The nanobody covered a patch on a bacterial plasmid stabilization protein made up of one face of a helix, the loop following it, and a strand and loop near the C-terminus. This surface mixed hydrophobic side chains with charged ones. The effects described here come from a structural model, so structures and outcomes alike are unverified predictions.

Target: MRLQWSGKALSDLVRLHEFLAAVNKPAAARVVKSLTAATAGLIANPRIGEKREEFEPGEVRRILVGQYEMRYEIVESTVYVLRLWHTREER

Starting nanobody: QVQLQESGGGSVQPGGSLTLSCAASGYDFRLYNMGWFRQAPGKENEGVAAINPGGDFTTYADSVKGRFTISRDNAKDTVYLRMNSLKPEDTAIYYCASWRPGTLRGKGPDYWGQGTQVTVSS

Modelled complex:
Amino acid sequence: MRLQWSGKALSDLVRLHEFLAAVNKPAAARVVKSLTAATAGLIANPRIGEKREEFEPGEVRRILVGQYEMRYEIVESTVYVLRLWHTREER
Amino acid sequence: QVQLQESGGGSVQPGGSLTLSCAASGYDFRLYNMGWFRQAPGKENEGVAAINPGGDFTTYADSVKGRFTISRDNAKDTVYLRMNSLKPEDTAIYYCASWRPGTLRGKGPDYWGQGTQVTVSS
């Protein structure tokens, strides 16, 4: 399995880091590390996340990483990270 | 003309409480992150708390976590900082600040208030 990040997912990661780092840089660093470490878990077990049927025929799933949600898609042997949010954010 | 106006500062004894307010005008407050920053004499400006546009995601400096609460009222274009269990090291000028999500890239916030003094002394 290969891992790729969409442009939107990278922008989400930057947005989350900037918000946290404005006030608490150690917390911002820990969150980024935990989100990126979670992708190793997806490579080992791509279908651990909850399937999102509204995206069919695409295989889109979501996982929770602490207080954050990761949306990803499985295409052949590649996991695409699509979006990241804090679970309290709307959408 | 964008304006951020802080109020609610003052002097209290250690262990006391204060609530700061920041009234915003001249822009679409609902689209902006809001934050509280402080500067003590002889020290650099430091972040205290931040809140996202929707009011549902907050973060705090480790030194104030559990004692301070940031909130916002988008109907009144106002952000608040409720400060409990105040300590002498919380003595500083407190500033509210505002920025669009994803715009800080090495820059400071877009807009700043003039600051309000908080003094905690026995």

Residues are numbered sequentially along each chain, not by an antibody scheme. Every substitution was made in the binder, on the running best, which at first was the starting nanobody.

## Variant 1: T58->V

T58, in CDR2, only grazed target F19. Relative to the running best, T58->V made the predicted interaction neither stronger nor weaker. Valine, similar in shape to threonine, stayed just as peripheral and was not kept.

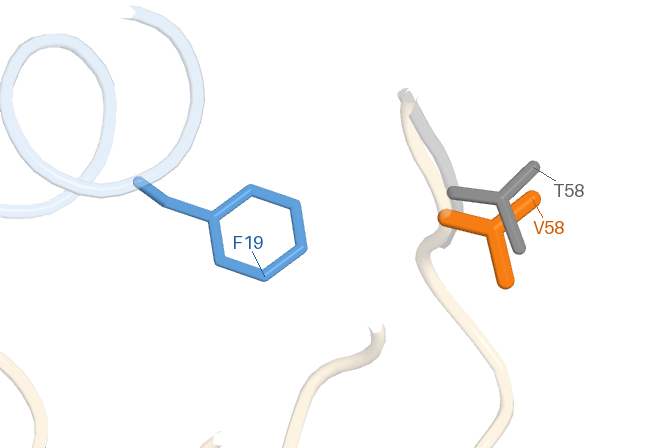
T58->V beside target F19, with the old side chain gray, the new one orange and target residues blue. Only one of the repeated predictions is pictured each time, with dashes for its possible hydrogen bonds; some don't hold up in repeat predictions, and the text doesn't count them.

## Variant 2: A50->L and T58->W

A50, in CDR2, packed against target F19, which T58 only brushed. Following these substitutions, the binder was expected to bind far less tightly. The model found no reliable pose. Both side chains had grown, so crowding near F19 was plausible, though neither could be blamed alone.

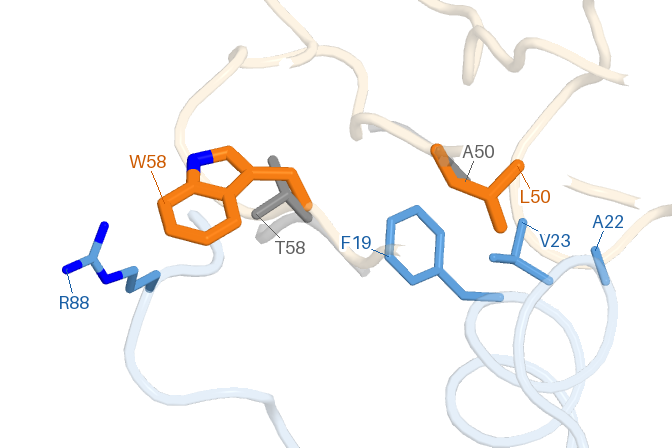
A50->L and T58->W with target F19, A22, V23 and R88.

## Variant 3: R105->Y

R105, in CDR3, hydrogen-bonded to target E18 through its backbone. All told, the R105->Y variant was predicted to bind no differently. Tyrosine lost that bond but lay against target V14, perhaps an even trade. Arginine stayed.

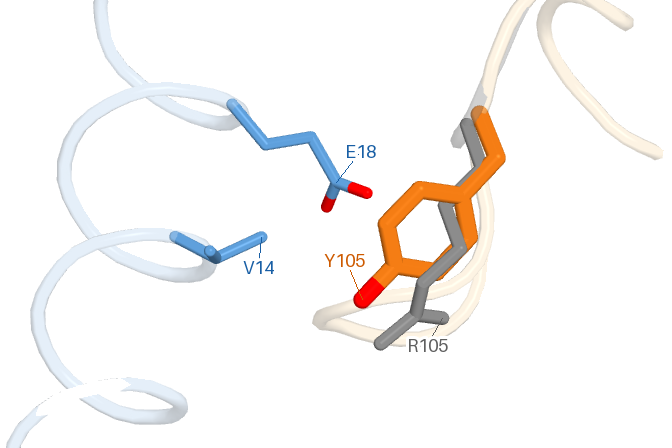
R105->Y with target V14 and E18.

## Variant 4: T59->R

T59, in CDR2, sat against target F19, L20 and V23. The short version for T59->R was that much worse binding was likely. No dependable pose emerged. A long, charged side chain probably fitted poorly against this hydrophobic cluster, where it would have to give up surrounding water.

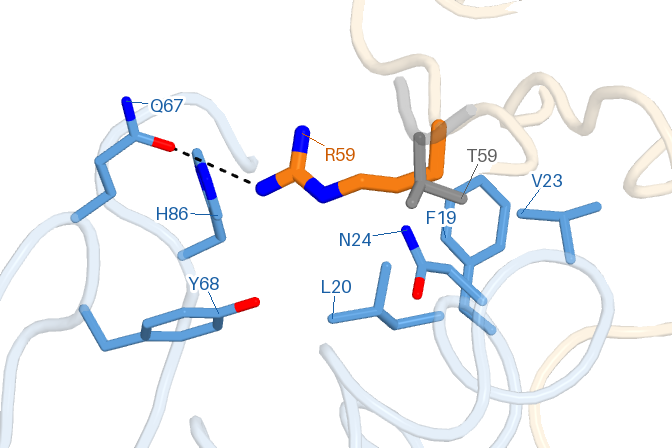
T59->R with target F19, L20, V23 and neighboring residues.

## Variant 5: F57->E and G102->N

F57, in CDR2, touched target F19, L20, Y68, H86 and E89, while G102, in CDR3, skimmed target E18. The pair was flagged for a predicted loss of affinity. E57 kept only F19 and H86 and brought its negative charge near target E89. Lost packing and repulsion may have outweighed the new hydrogen bonds from N102 to target R15 and E18.

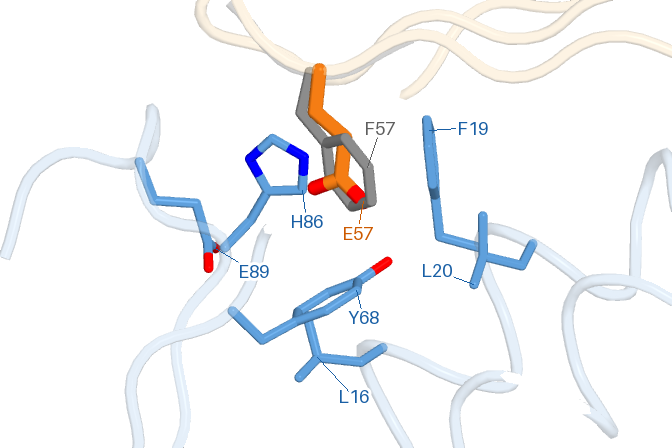
F57->E with target F19, L20, Y68, H86 and E89.

## Variant 6: T59->Y

T59 lay on the target's F19, L20 and V23. After T59->Y, the binder was predicted to bind more loosely. Tyrosine retained those contacts and hydrogen-bonded to target N24, but framework residues Y60 and D62 lost their own bonds to N24. Despite some new contacts elsewhere, the bulky ring seemed to shift the interface unfavorably.

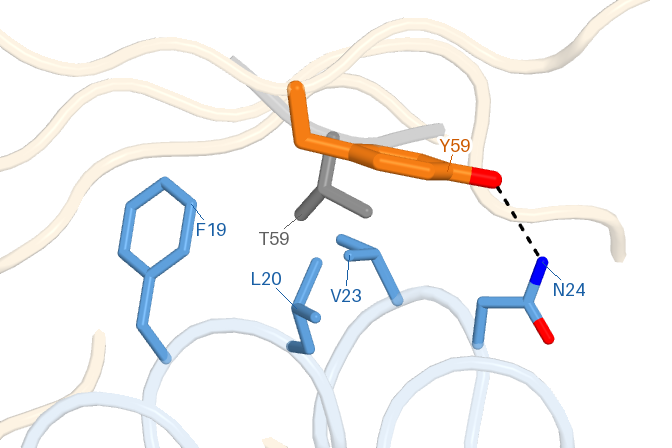
T59->Y with target F19, L20, V23 and N24.

## Variant 7: N33->K

N33, in CDR1, rested against target F19. Relative to the running best, N33->K made the modelled interaction much weaker. The binder could not be placed with confidence. Lysine's length and charge were probably hard to accommodate beside the aromatic ring.

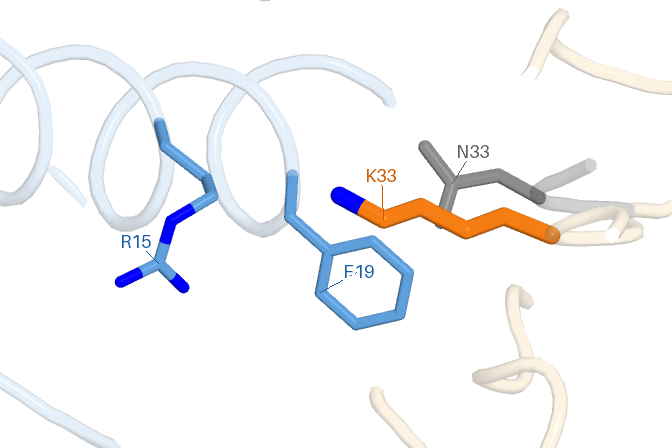
N33->K with target R15 and F19.

## Variant 8: T59->K and L104->I

T59 contacted target F19, L20 and V23, and L104, in CDR3, held target E18 through packing and a backbone hydrogen bond. Following both changes, the binder was expected to bind far less tightly. K59 bonded to target Q67 but left V23, I104 exchanged E18 for target V14, and binder Y60 lost its bond to target N24. Lysine's part was not isolated, although the result echoed that of arginine at 59.

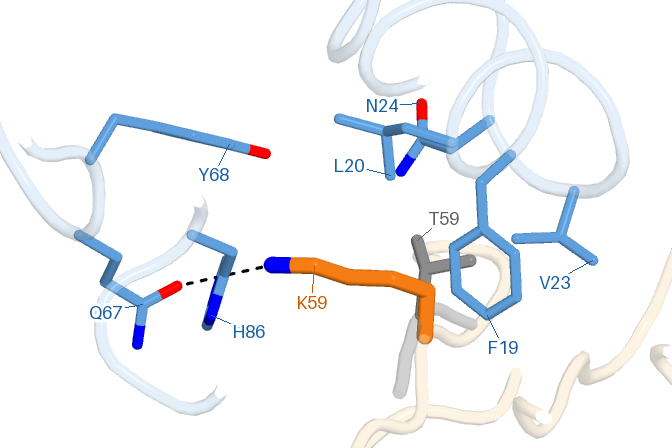
T59->K with target F19, L20, V23, N24 and Q67.

## Variant 9: N33->R and G102->F

N33 adjoined target F19, and G102 lay at the fringe of target E18. All told, this variant was predicted to bind far more weakly. It had no trustworthy pose. Arginine may have repeated lysine's difficulty at 33, though a large ring replacing glycine could also have disturbed CDR3.

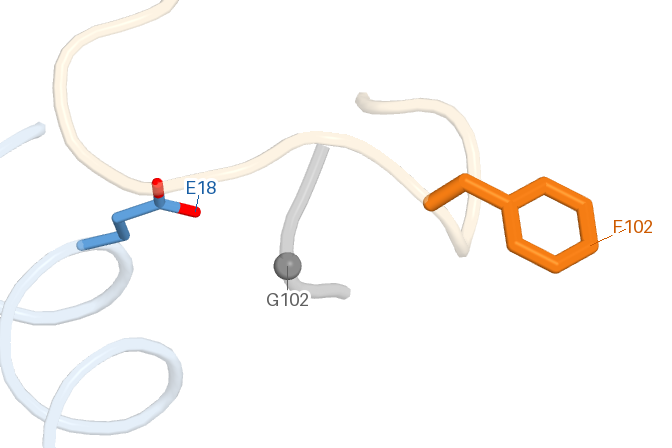
G102->F near target E18, with the variant laid onto the earlier design's pose.

## Variant 10: G102->A and L104->M

G102 scarcely reached target E18, whereas L104 packed and bonded there. In short, binding was likely unchanged. A102 added packing with target R15 and a backbone bond to E18, and M104 kept leucine's contacts while reaching target A22. These extra contacts brought no evident benefit, and neither substitution was kept.

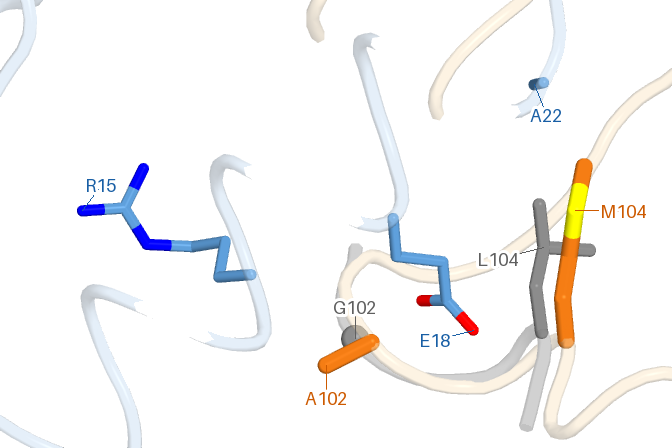
L104->M and G102->A with target R15, E18 and A22.

## Variant 11: N52->F and F57->L

N52, in CDR2, touched target F19, while F57 spanned target F19, L20, Y68, H86 and E89. The forecast for this pair was little change in affinity. L57 reached only F19 and H86, but F52 met both F19 and E89, so one new ring may have compensated for the other's removal. The starting nanobody remained the running best.

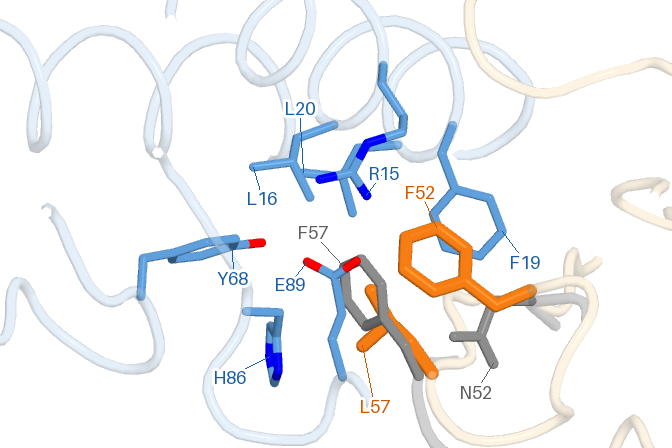
F57->L and N52->F with target F19, L20, Y68, H86 and E89.

## Variant 12: I51->N and T59->V

I51, in CDR2, had only a glancing contact with target F19, and T59 lay on target F19, L20 and V23. After these substitutions, the binder was predicted to bind more tightly, and it became the running best. N51 remained marginal, and V59 kept threonine's partners. Binder F57 gained target L16, while N52 left F19. Valine puts a methyl in place of threonine's hydroxyl, which plausibly suited the hydrophobic cluster, though it was not tested alone.

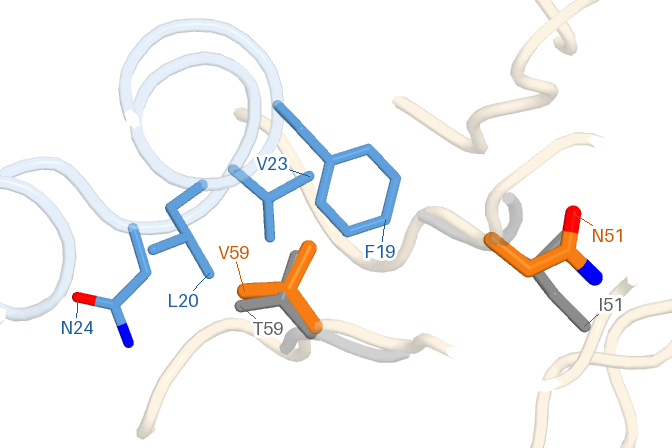
T59->V and I51->N with target F19, L20, V23 and N24.

## Variant 13: F57->I

F57 now touched target L16, F19, L20, Y68, H86 and E89. Relative to the running best, F57->I made the predicted interaction stronger, and it was carried forward. Isoleucine gave up L16, L20 and Y68, kept the others and gained target R88. Its compact, branched shape may have fitted better between the target's helix and C-terminal loop, even with fewer partners.

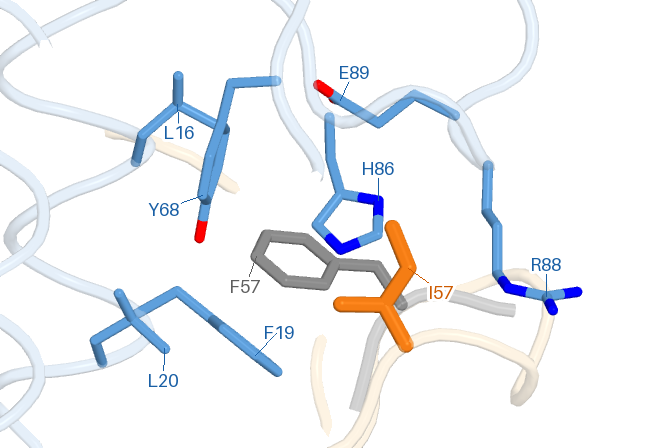
F57->I with target L16, F19, L20, Y68, H86, R88 and E89.

## Variant 14: N51->I and W99->V

N51 was barely in contact with target F19, and W99, in CDR3, leaned on target A22. Following the two changes, the binder was expected to bind far less tightly. No convincing pose was found. Since isoleucine at 51 had been tolerated in the starting nanobody, suspicion fell on the loss of tryptophan, whose bulk may have covered A22 or supported CDR3.

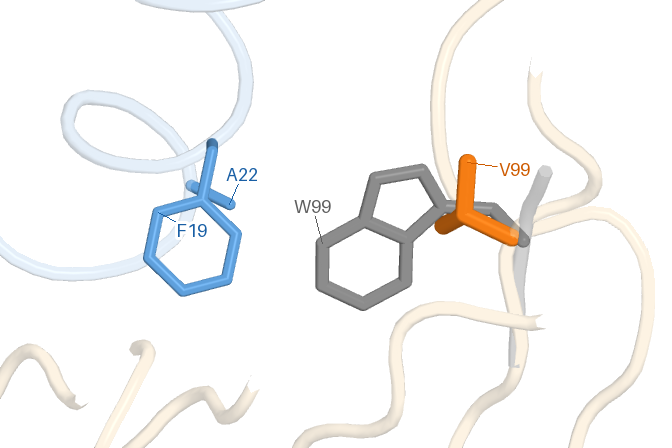
W99->V near target F19 and A22, with the variant laid onto the earlier design's pose.

## Variant 15: D28->T and D56->N

D28, in CDR1, had no lasting contact with the target, and D56, in CDR2, packed against target R88. All told, this variant was predicted to bind more strongly, and it became the running best. T28 stayed off the interface, while N56 kept the packing and added hydrogen bonds with R88 involving the backbones of both residues. Asparagine can donate hydrogen bonds and carries no charge to repel target E89 and E90. That made it the likelier contributor, although the substitutions were not separated.

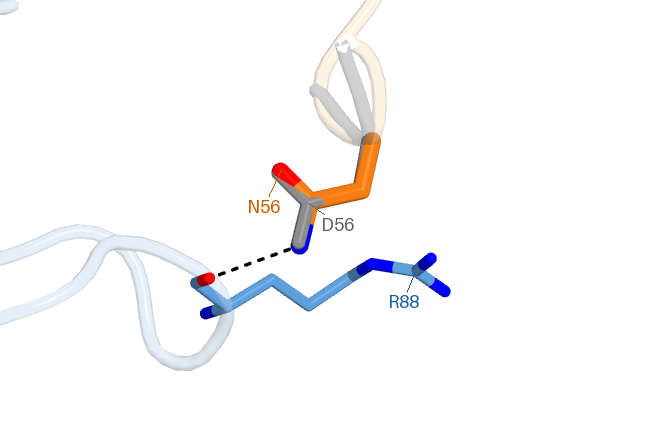
D56->N with target R88.

## Variant 16: I57->L and L104->Y

I57 touched target F19, H86, R88 and E89, and L104 engaged target E18. The short version was that worse binding was likely. Y104 preserved the E18 contacts, but L57 lost R88 and E89, and the backbone of binder N56 no longer bonded to R88. Leucine branches farther from the backbone than isoleucine does, which may have loosened the fit against this target loop.

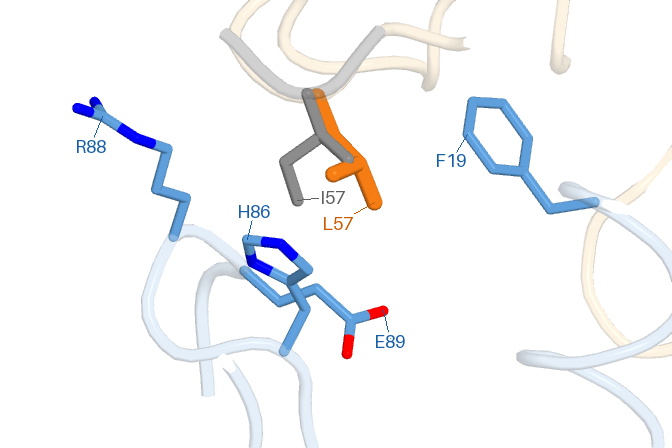
I57->L with target F19, H86, R88 and E89.

## Variant 17: N33->D and G106->Y

N33 packed against target F19, whereas G106, in CDR3, made no consistent contact. This pair was flagged for a large predicted loss of affinity. D33 still met F19 and Y106 hardly reached target E18, but binder P101 left target R15, L104 lost its bond to E18, and N56 stopped packing on target R88. Either a charge beside F19 or a CDR3 reshaped by the loss of glycine could have been responsible.

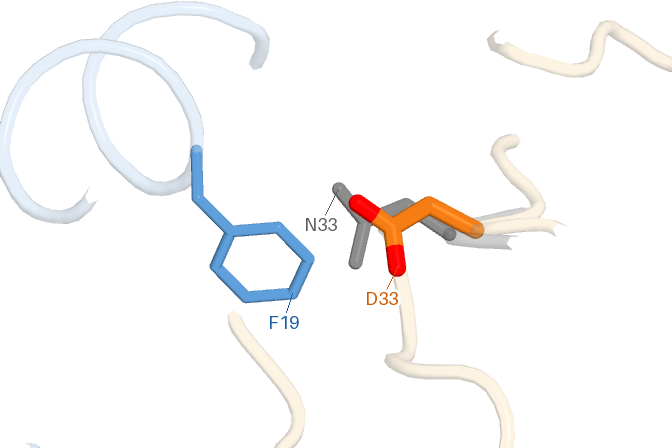
N33->D with target F19.

## Variant 18: N33->Y and N56->V

N33 bordered target F19, and N56 packed and hydrogen-bonded with target R88. After these substitutions, the binder was expected to bind more loosely. Y33 still touched F19. V56 retained the packing and its own backbone bond but, lacking a polar side chain, could not bond to the backbone of R88. That loss, tyrosine's bulk, or both may have mattered.

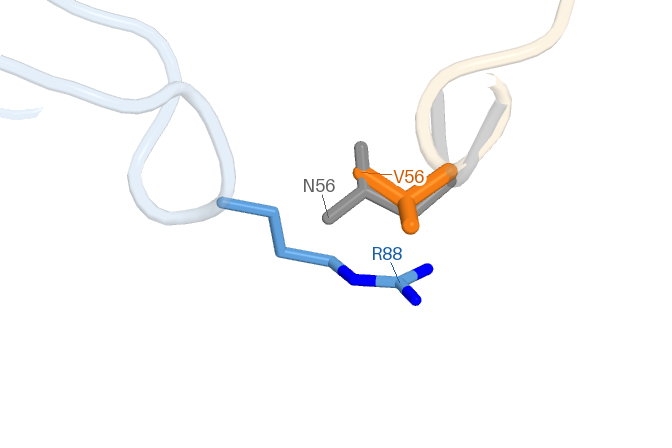
N56->V with target R88.

## Variant 19: G102->S and L104->Y

G102 brushed target R15 and E18, while L104 packed and bonded with E18. Relative to the running best, the pair left the predicted interaction about as strong, and it was not kept. S102 and Y104 made only faint contacts, binder P101 and R105 lost their hold on R15 and E18, and framework F37 gained target A22. The contacts did not explain why these losses cost so little.

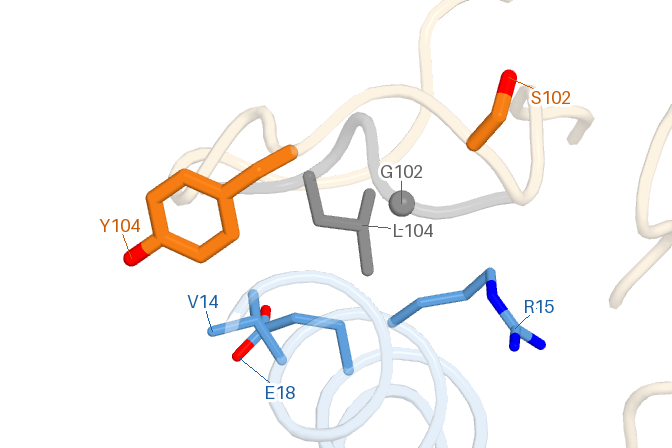
L104->Y and G102->S with target V14, R15 and E18, the old binder laid onto the new pose.

## What the predictions favored

The best design overall was variant 15, which carried D28->T, I51->N, D56->N, F57->I and T59->V. It had a confidently modelled interface and was predicted to bind far better than the starting nanobody.

Final nanobody: QVQLQESGGGSVQPGGSLTLSCAASGYTFRLYNMGWFRQAPGKENEGVAANNPGGNITVYADSVKGRFTISRDNAKDTVYLRMNSLKPEDTAIYYCASWRPGTLRGKGPDYWGQGTQVTVSS

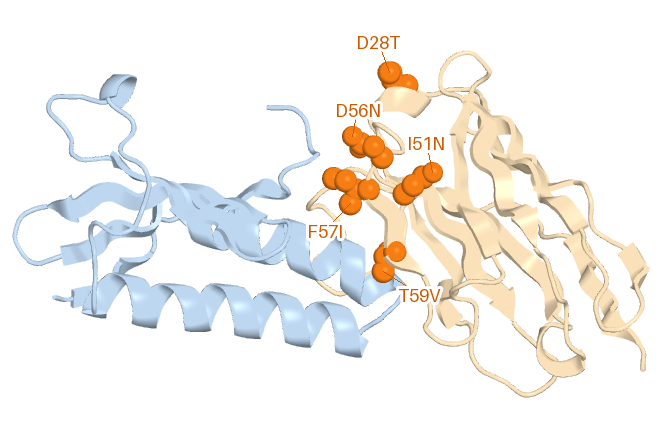
The whole final complex, with the target pale blue, the binder pale orange and side chains that differ from the start as orange spheres.

The interface centered on target F19, surrounded by binder N33, A50, I57 and V59. The predictions favored compact, uncharged side chains here: valine at 59 against target L20 and V23, isoleucine at 57 reaching toward target H86, R88 and E89, and the original asparagine and alanine at 33 and 50. Around this core, they favored asparagine at 56 for hydrogen bonding with target R88, along with keeping W99 over target A22 and the bonds from Y60 and D62 to target N24. Binder positions 102, 104 and 105, near target R15 and E18, accepted several replacements without a predicted gain.

The predictions argued against charged side chains at binder positions 33, 57 and 59, extra bulk at 33, 50 and 59, and a small residue at 99, though several of these warnings rested on paired substitutions. Throughout, a close fit around target F19 appeared to matter more than additional contacts at the rim.